Q: A tyrosine sits in a short helix of the target, the beta subunit of nitrile hydratase from Blastococcus sp. CT_GayMR19. How does the starting nanobody meet it?

Target: MERGERRRPAMGDEVRVSSVDPDEFRRVPGYLRGQVGVVVGECGNKPLPVGHGAGEVFREPEPVLTVRFDAERVFGATGAGSYLHADLWLSNLEEVS

Starting nanobody: QVQLVESGGGLVQAGGSLRLSCAASGSISSYDLVGWYRQAPGKERELVAAIDTKFANKYYADSVKGRFTISRDNAKNTVYLQMNSLKPEDTAVYYCAALNLPKQLAYWGQGTQVTVSS

In silico complex, binder last:
């Protein structure tokens, strides 16, 4: 039996932004790579943009989740006491072990 | 070095709107983000919103998400903060900053006052 569907993170789950980005799938800024955040919202299914500039194409829609990050971990001391929210496609997120 | 000039601050009634502008002179593309910070009297400066200089990614503090929108106009080398549904607790000096995240450095503008009356 084959169950090819990836589990969607639930509200309140920790997720990690993927540390790898194949050349054609650069929709995650480098400073978020490897960061852990908490799922705090769902934005529905949206086409995944792939590529750059005028060569950008869209792949099959997939869930976009709102993830909250500790701003101190992303911005250093100037972020202390604050959080950031980013809307990220599911394929750029990994489960935290 | 980039120079940043904020404008658009002022006095507004609660529930109102303001649009802040951050005009940059110099290369903004050598920084990772342009952000808006605010500082109320007696409080520490806090991050409000930031926008990526290369991608369209946007980041918001919890206290402003859904009410504030950050945007960028590359042709004018300007970053905007649209502030809707303003509350008295949004009263602060708002600063624009260009951020170099690997070096953890920020280059600040002089700030613009926003005052929200009850």
């Amino acid at each position: 039996m084959e169950r090819g569907e990836r589990r969607r993170p639930a509200m309140g789950d920790e997720v990690r932004v993927s540390s790898v980005d194949p050349d054609e799938f650069r929709r995650v800024p480098g400073y978020l790579r490897g960061q852990v955040g908490v799922v705090v919202g769902e934005c529905g299914n949206k086409p995944l943009p792939v590529g750059h500039g005028a060569g950008e194409v869209f792949r099959e829609p997939e869930p976009v989740l709102t993830v909250r990050f500790d701003a101190e971990r992303v911005f250093g001391a100037t972020g202390a006491g604050s959080y950031l929210h980013a809307d990220l496609w599911l394929s750029n997120l990994e489960e935290v072990s | 070095q980039v120079q940043l000039v904020e404008s658009g601050g002022g006095l507004v009634q609660a529930g109102g709107s303001l649009r802040l502008s951050c005009a940059a002179s110099g290369s903004i593309s050598s920084y990772d983000l342009v952000g808006w910070y605010r500082q109320a009297p007696g409080k520490e400066r806090e991050l409000v919103a930031a926008i990526d200089t290369k991608f369209a990614n946007k980041y918001y503090a919890d206290s402003v998400k859904g009410r504030f929108t950050i945007s960028r106009d590359n042709a004018k080398n300007t970053v905007y903060l649209q502030m809707n549904s303003l509350k008295p607790e949004d009263t602060a000096v708002y600063y624009c900053a260009a951020l170099n995240l690997p070096k953890q450095l920020a280059y600040w503008g002089q700030g613009t006052q926003v005052t929200v009356s009850s």

A: That is target Tyr31, counting sequentially along each chain rather than by antibody convention. The binder's Asp52 and Tyr59 hydrogen-bond to it, while Asp32, Leu33 and Leu101 rest against it. All structures and binding effects here are computed, not measured. Each variant is built on the best design so far, called the reference, and compared with it.

Q: Binder Leu33, in CDR1, lies against target Tyr31 and Phe75. Does Leu33 to Gly strengthen the hold?

A: No, predicted binding gets weaker, and the binder has no reliable placement. Glycine has no side chain, so it probably leaves a gap beside the two aromatic rings.

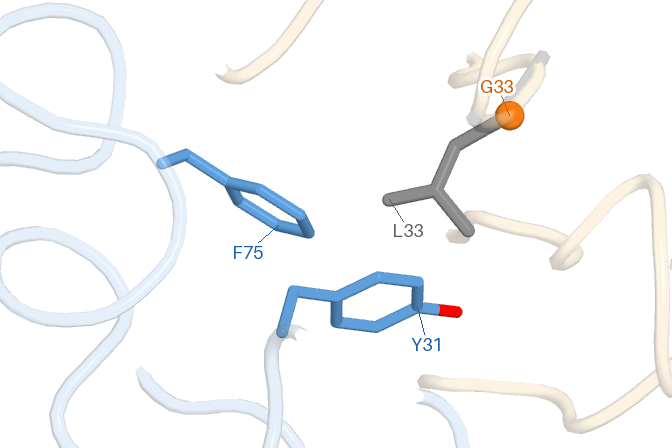
Leu33 to Gly, overlaid on the reference pose near target Tyr31 and Phe75, with the old side chain gray, the new residue orange and the target blue. In every panel, a dashed line is a polar contact in that particular model; the discussion ignores those that don't recur across predictions.

Q: Binder Asn57, in CDR2, touches target Pro29. Is the effect of Asn57 to Arg positive, negative or null?

A: Negative, in the prediction, with no trustworthy arrangement of the complex. A long, charged side chain may be a poor partner for proline's nonpolar ring.

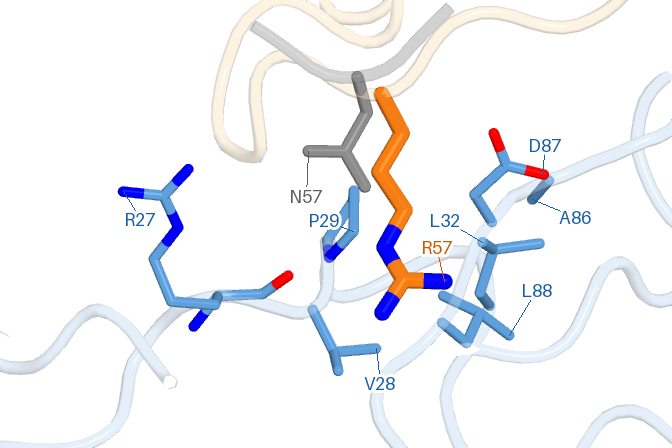
Asn57 to Arg, overlaid on the reference pose near target Arg27, Val28, Pro29 and Leu88.

Q: Characterise the outcome of binder Asn57 to Ser, at that same contact with target Pro29.

A: Impaired binding is predicted, and the docking is uncertain. Serine is short and polar, so it likely offers the proline even less surface than asparagine does.

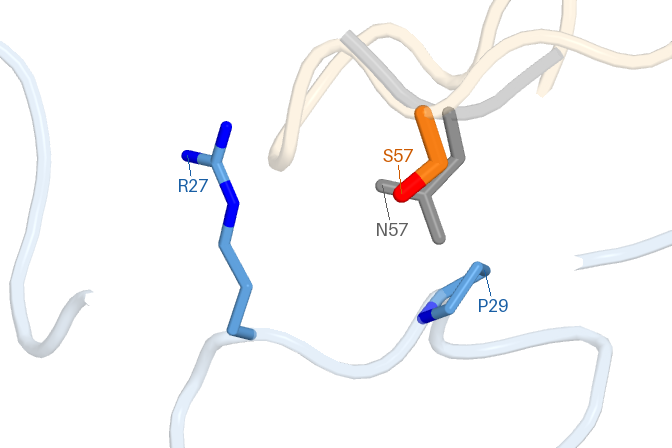
Asn57 to Ser, near target Arg27 and Pro29.

Q: Binder Leu101, in CDR3, also meets target Tyr31 and Phe75. After Leu101 to Tyr, how well does it bind?

A: Less well, the prediction suggests, and no dependable pose emerges. A rigid ring with a hydroxyl may not fit where the branched leucine sits.

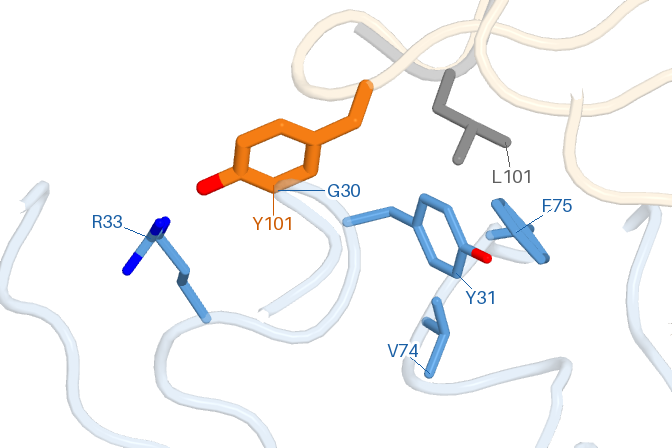
Leu101 to Tyr, near target Tyr31, Val74 and Phe75.

Q: Does replacing binder Asn57, the neighbour of target Pro29, with Phe hurt binding?

A: No, it is predicted to help greatly, and this becomes the reference. The ring touches target Arg27, Val28, Pro29 and Leu88, plausibly covering a largely nonpolar patch that asparagine underuses. Elsewhere, binder Asp62 gains a salt bridge to target Arg68, and binder Gln104 a hydrogen bond to the backbone of target Ala77.

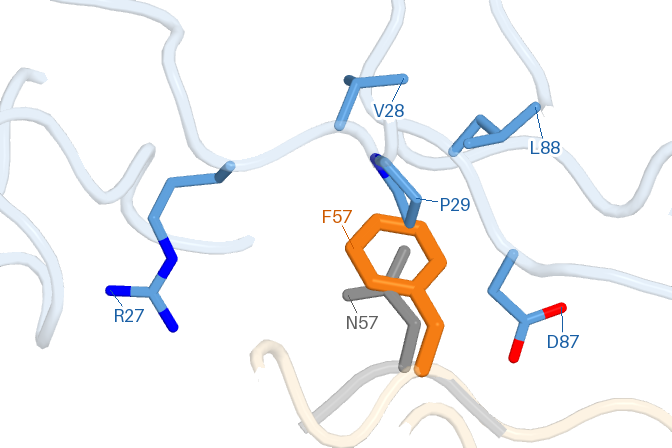
Asn57 to Phe, near target Arg27, Val28, Pro29 and Leu88.

Q: Binder Leu105, in CDR3, has no lasting target contact. Does Leu105 to Lys tighten the grip?

A: Yes, modelled binding is much stronger, and Lys105 joins Phe57 in the reference. The lysine only grazes target Thr78, so the contacts do not explain the gain.

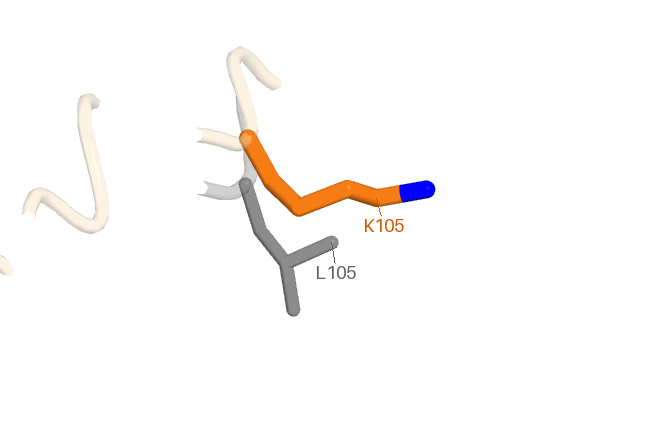
Leu105 to Lys, with no target residue close enough to draw.

Q: Binder Lys58, in CDR2, just brushes target His85 and Ala86. Which way does Lys58 to Tyr move affinity?

A: Sharply down, in the prediction. Tyrosine makes the same faint contacts, but binder Lys65 loses a salt bridge to target Asp87, binder Phe55 leaves target Arg27, and binder Leu99 leaves target Thr78. The damage seems indirect.

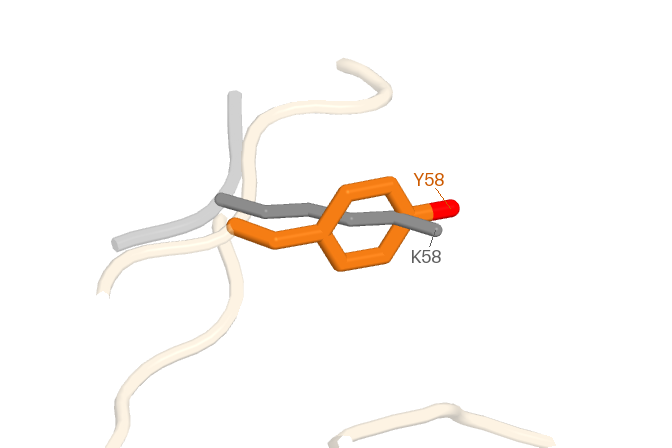
Lys58 to Tyr, with no target residue close enough to draw.

Q: Binder Asp32, in CDR1, leans on target Tyr31. Characterise Asp32 to Asn.

A: Heavily impaired binding is expected. The asparagine keeps no stable target contact, and binder Leu99 comes off target Thr78. In this setting, removing the charge may alter how the loop sits.

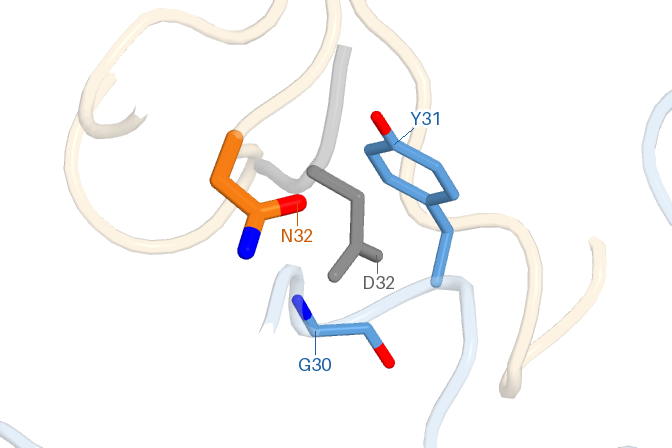
Asp32 to Asn, with the old binder overlaid on the new pose near target Gly30 and Tyr31.

Q: Binder Tyr59 hydrogen-bonds to target Tyr31 and touches it, Phe75, Leu84 and Ala86. Binder Leu99 meets target Thr78, and binder Leu101 meets target Tyr31 and Phe75. How well does it bind after Tyr59 to His, Leu99 to Val and Leu101 to Asn together?

A: Far less well, by prediction, with no credible placement. Each replacement is smaller or more polar, which probably erodes nonpolar contact, but none can be blamed individually.

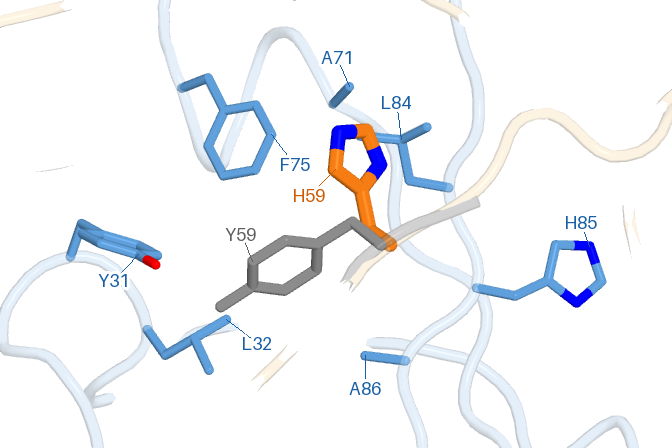
Tyr59 to His, overlaid on the reference pose near target Tyr31, Phe75, Leu84 and Ala86.

Q: Does binder Tyr59 to Ile alone, at that hydrogen bond to target Tyr31, hurt binding?

A: Yes, predicted binding suffers badly. Isoleucine still touches target Tyr31 and Leu84 but loses the hydrogen bond, Phe75 and Ala86. Binder Phe57 trades target Val28 for Ala86, while binder Leu99 and Gln104 lose contact with target Thr78 and Gly76, respectively. Tyrosine's reach and hydroxyl both seem useful.

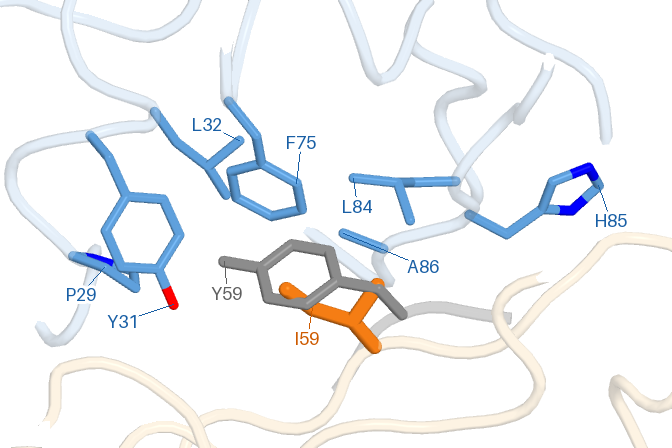
Tyr59 to Ile, near target Tyr31, Phe75, Leu84 and Ala86.

Q: Does Trp in place of binder Leu33, against target Tyr31 and Phe75, strengthen the hold?

A: No, computed binding is much weaker. Tryptophan keeps both contacts, hydrogen-bonds to Tyr31 and reaches target Leu84, but the binder shifts. Binder Tyr37 loses its hydrogen bond to the backbone of target Thr78, and binder Leu47 switches its backbone hydrogen bond from target Ser82 to Thr78. The bulky ring probably gains local contacts at the expense of the overall fit.

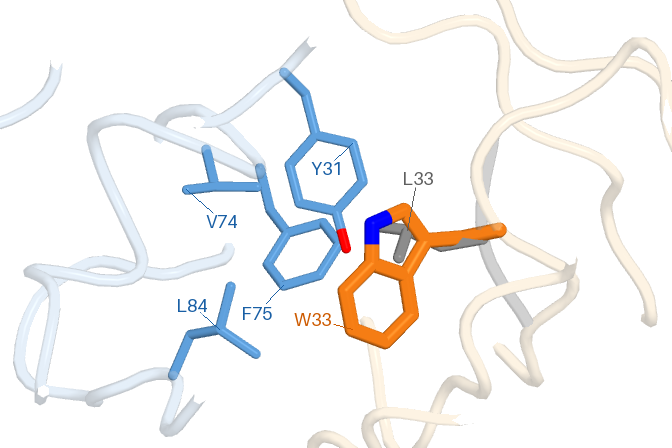
Leu33 to Trp, near target Tyr31, Val74, Phe75 and Leu84.

Q: Is binder Leu101 to Gly, beside target Tyr31 and Phe75, positive, negative or null for affinity?

A: Strongly negative in the model, which cannot place the binder with confidence. Glycine removes the nonpolar contact and may loosen CDR3. Since tyrosine also fares worse here, leucine's size and shape appear to matter.

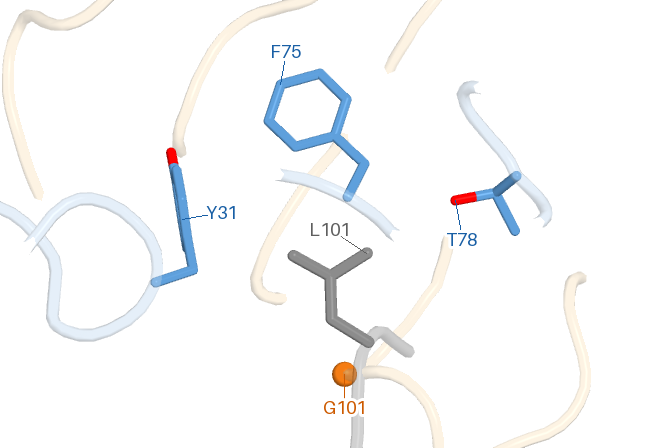
Leu101 to Gly, overlaid on the reference pose near target Tyr31, Phe75 and Thr78.

Q: Binder Ser30, in CDR1, makes no consistent contact, Asp32 touches target Tyr31, and Phe57 now covers target Val28, Pro29, Leu32 and Leu88. Characterise Ser30 to Arg, Asp32 to Asn and Phe57 to Met combined.

A: Improved binding is predicted, and all three changes enter the reference. In the binder, Arg30 stays clear of the target, Asn32 touches target Tyr31, Met57 keeps target Pro29 and Leu88, and Phe55 gains target His52. No single change earns the credit. Asn32 alone is strongly unfavourable in the earlier model, so its effect may depend on the other changes.

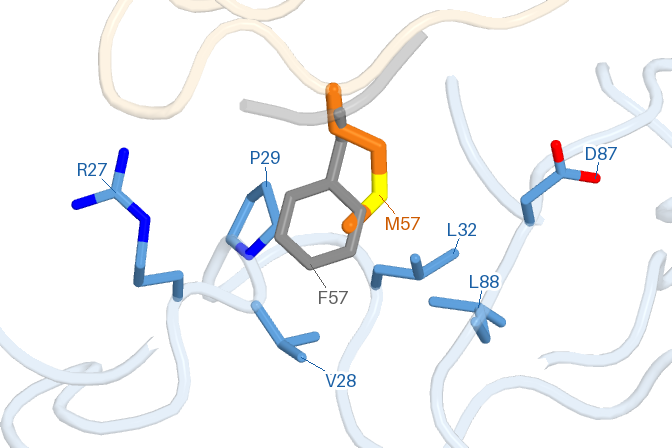
Phe57 to Met, near target Val28, Pro29, Leu32 and Leu88.

Q: Binder Leu33 meets target Tyr31 and Phe75, binder Phe55 lies along target Arg27, Val28, Pro29 and His52, and binder Leu99 meets target Thr78. How does it fare with Leu33 to Asp, Phe55 to Leu and Leu99 to Phe?

A: It is expected to bind far less well, and its position is unresolved. Burying a carboxylate against aromatic rings could be costly, though the lost ring at 55 or the added bulk at 99 may also contribute.

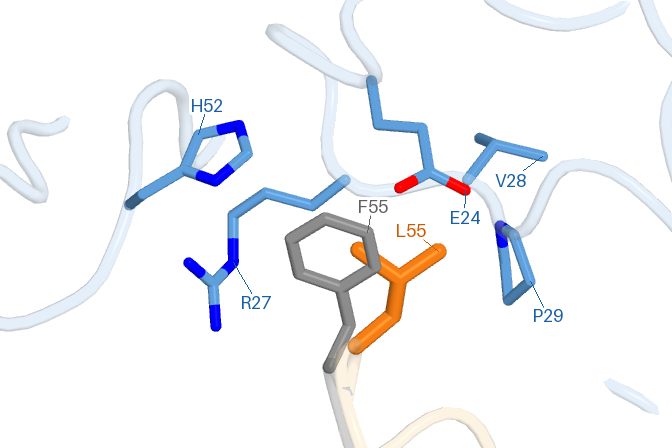
Phe55 to Leu, overlaid on the reference pose near target Arg27, Val28, Pro29 and His52.

Q: Binder Met57 rests on target Pro29 and Leu88. Does returning it to Phe hurt?

A: Yes, predicted binding drops steeply, although phenylalanine keeps both contacts and adds target Val28. The contacts do not account for this. It does show that the model prefers methionine once binder Arg30 and Asn32 are present, perhaps because it is more flexible.

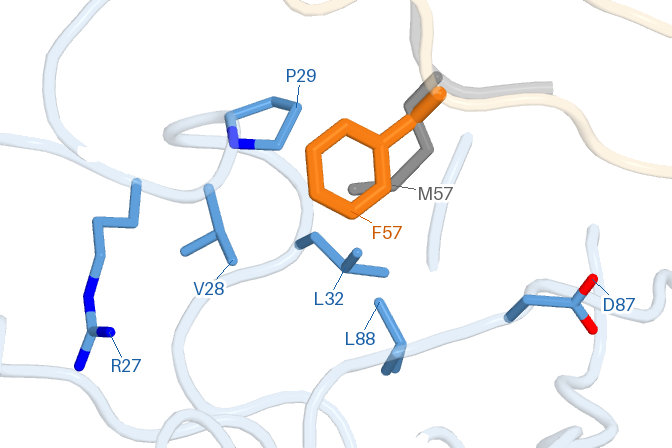
Met57 to Phe, near target Val28, Pro29 and Leu88.

Q: Binder Leu33 and Leu101 share target Tyr31 and Phe75, while binder Phe55 spans target Arg27 to Pro29 and His52. Do Leu33 to Tyr, Phe55 to Asn and Leu101 to Ile strengthen binding?

A: No, it is predicted to be much weaker, with no convincing pose. Reshaping both leucine sites while making position 55 small and polar probably disturbs both patches, but the effects cannot be separated.

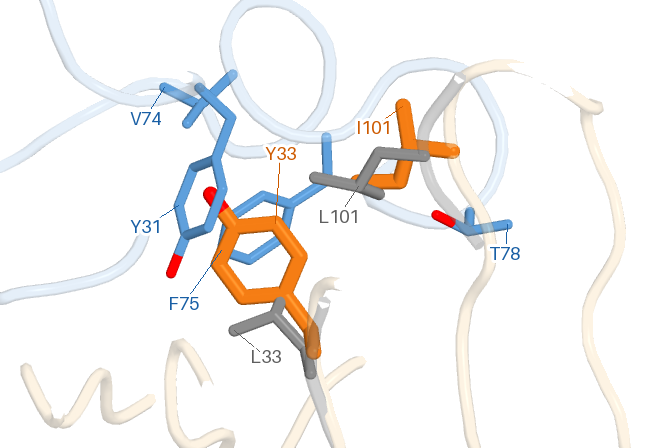
Leu101 to Ile and Leu33 to Tyr, overlaid on the reference pose near target Tyr31, Phe75 and Thr78.

Q: What does binder Leu33 to Arg, against target Tyr31 and Phe75, do to affinity?

A: The computed effect is strongly negative, and the binder finds no settled position. Arginine can stack on aromatic rings, but its length and charge probably do not suit this spot. As with glycine and tryptophan, the model prefers leucine.

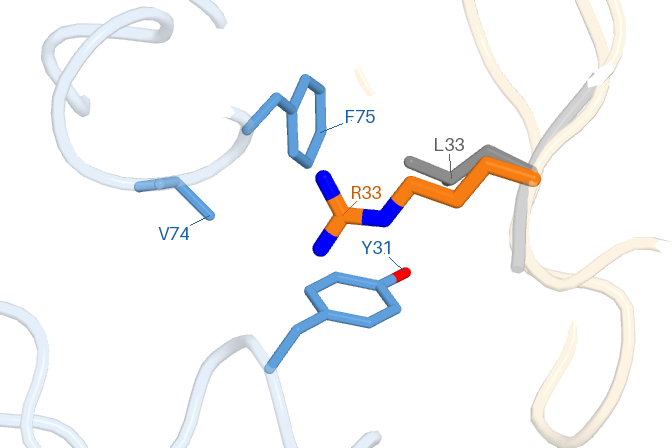
Leu33 to Arg, overlaid on the reference pose near target Tyr31, Val74 and Phe75.

Q: Binder Lys54, in CDR2, has no regular contact, binder Phe55 covers target Arg27 to Pro29 and His52, and binder Ala106, in CDR3, skims target Thr78. Characterise Lys54 to His, Phe55 to Asp and Ala106 to His.

A: Severely impaired binding is predicted, without a reliable complex. Losing the ring at 55 is a plausible cause, since that residue has the broadest contact, but it is never changed alone.

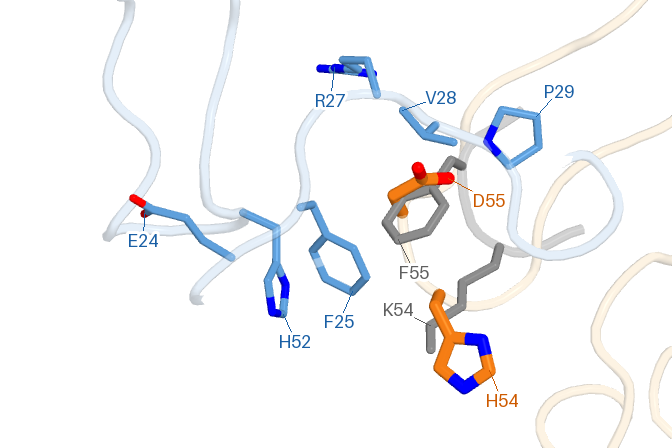
Phe55 to Asp and Lys54 to His, overlaid on the reference pose near target Arg27, Val28, Pro29 and His52.

Q: Which design comes out best?

A: The one carrying Ser30 to Arg, Asp32 to Asn, Asn57 to Met and Leu105 to Lys. Its modelled interface is confident, and its predicted binding is far better than the start's.

Final nanobody: QVQLVESGGGLVQAGGSLRLSCAASGSISRYNLVGWYRQAPGKERELVAAIDTKFAMKYYADSVKGRFTISRDNAKNTVYLQMNSLKPEDTAVYYCAALNLPKQKAYWGQGTQVTVSS

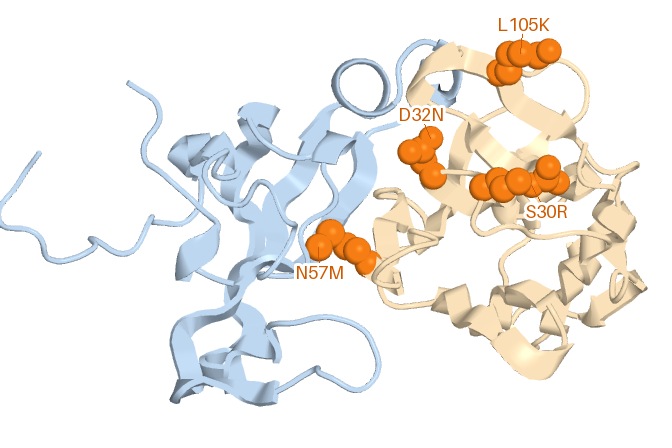
The whole final complex, with the target pale blue, the binder pale orange and the changed side chains as orange spheres.

Q: What does this target want from a binder?

A: The predictions favor a close nonpolar fit around target Tyr31 and Phe75: leucines at binder positions 33 and 101, and a tyrosine at 59 that hydrogen-bonds to Tyr31 alongside binder Asp52. The target's Pro29 loop and Leu88 suit a sizeable nonpolar residue at binder 57, methionine in the final setting. Phenylalanine at 55 also looks worth keeping, though that evidence comes only from combined changes.

Polar contacts frame this core, with binder Asp62 meeting target Arg68 and His85, and binder Tyr37 and Gln104 bonding to the target backbone from Phe75 to Thr78. The predictions also favor lysines at binder 58 and 105, despite their minimal contact.

They argue against glycine or large aromatic rings at either core leucine, charge at 33, arginine or serine at 57, and shortening Tyr59. They also warn against assuming that extra contacts mean tighter predicted binding, or that a change behaves the same way in every background.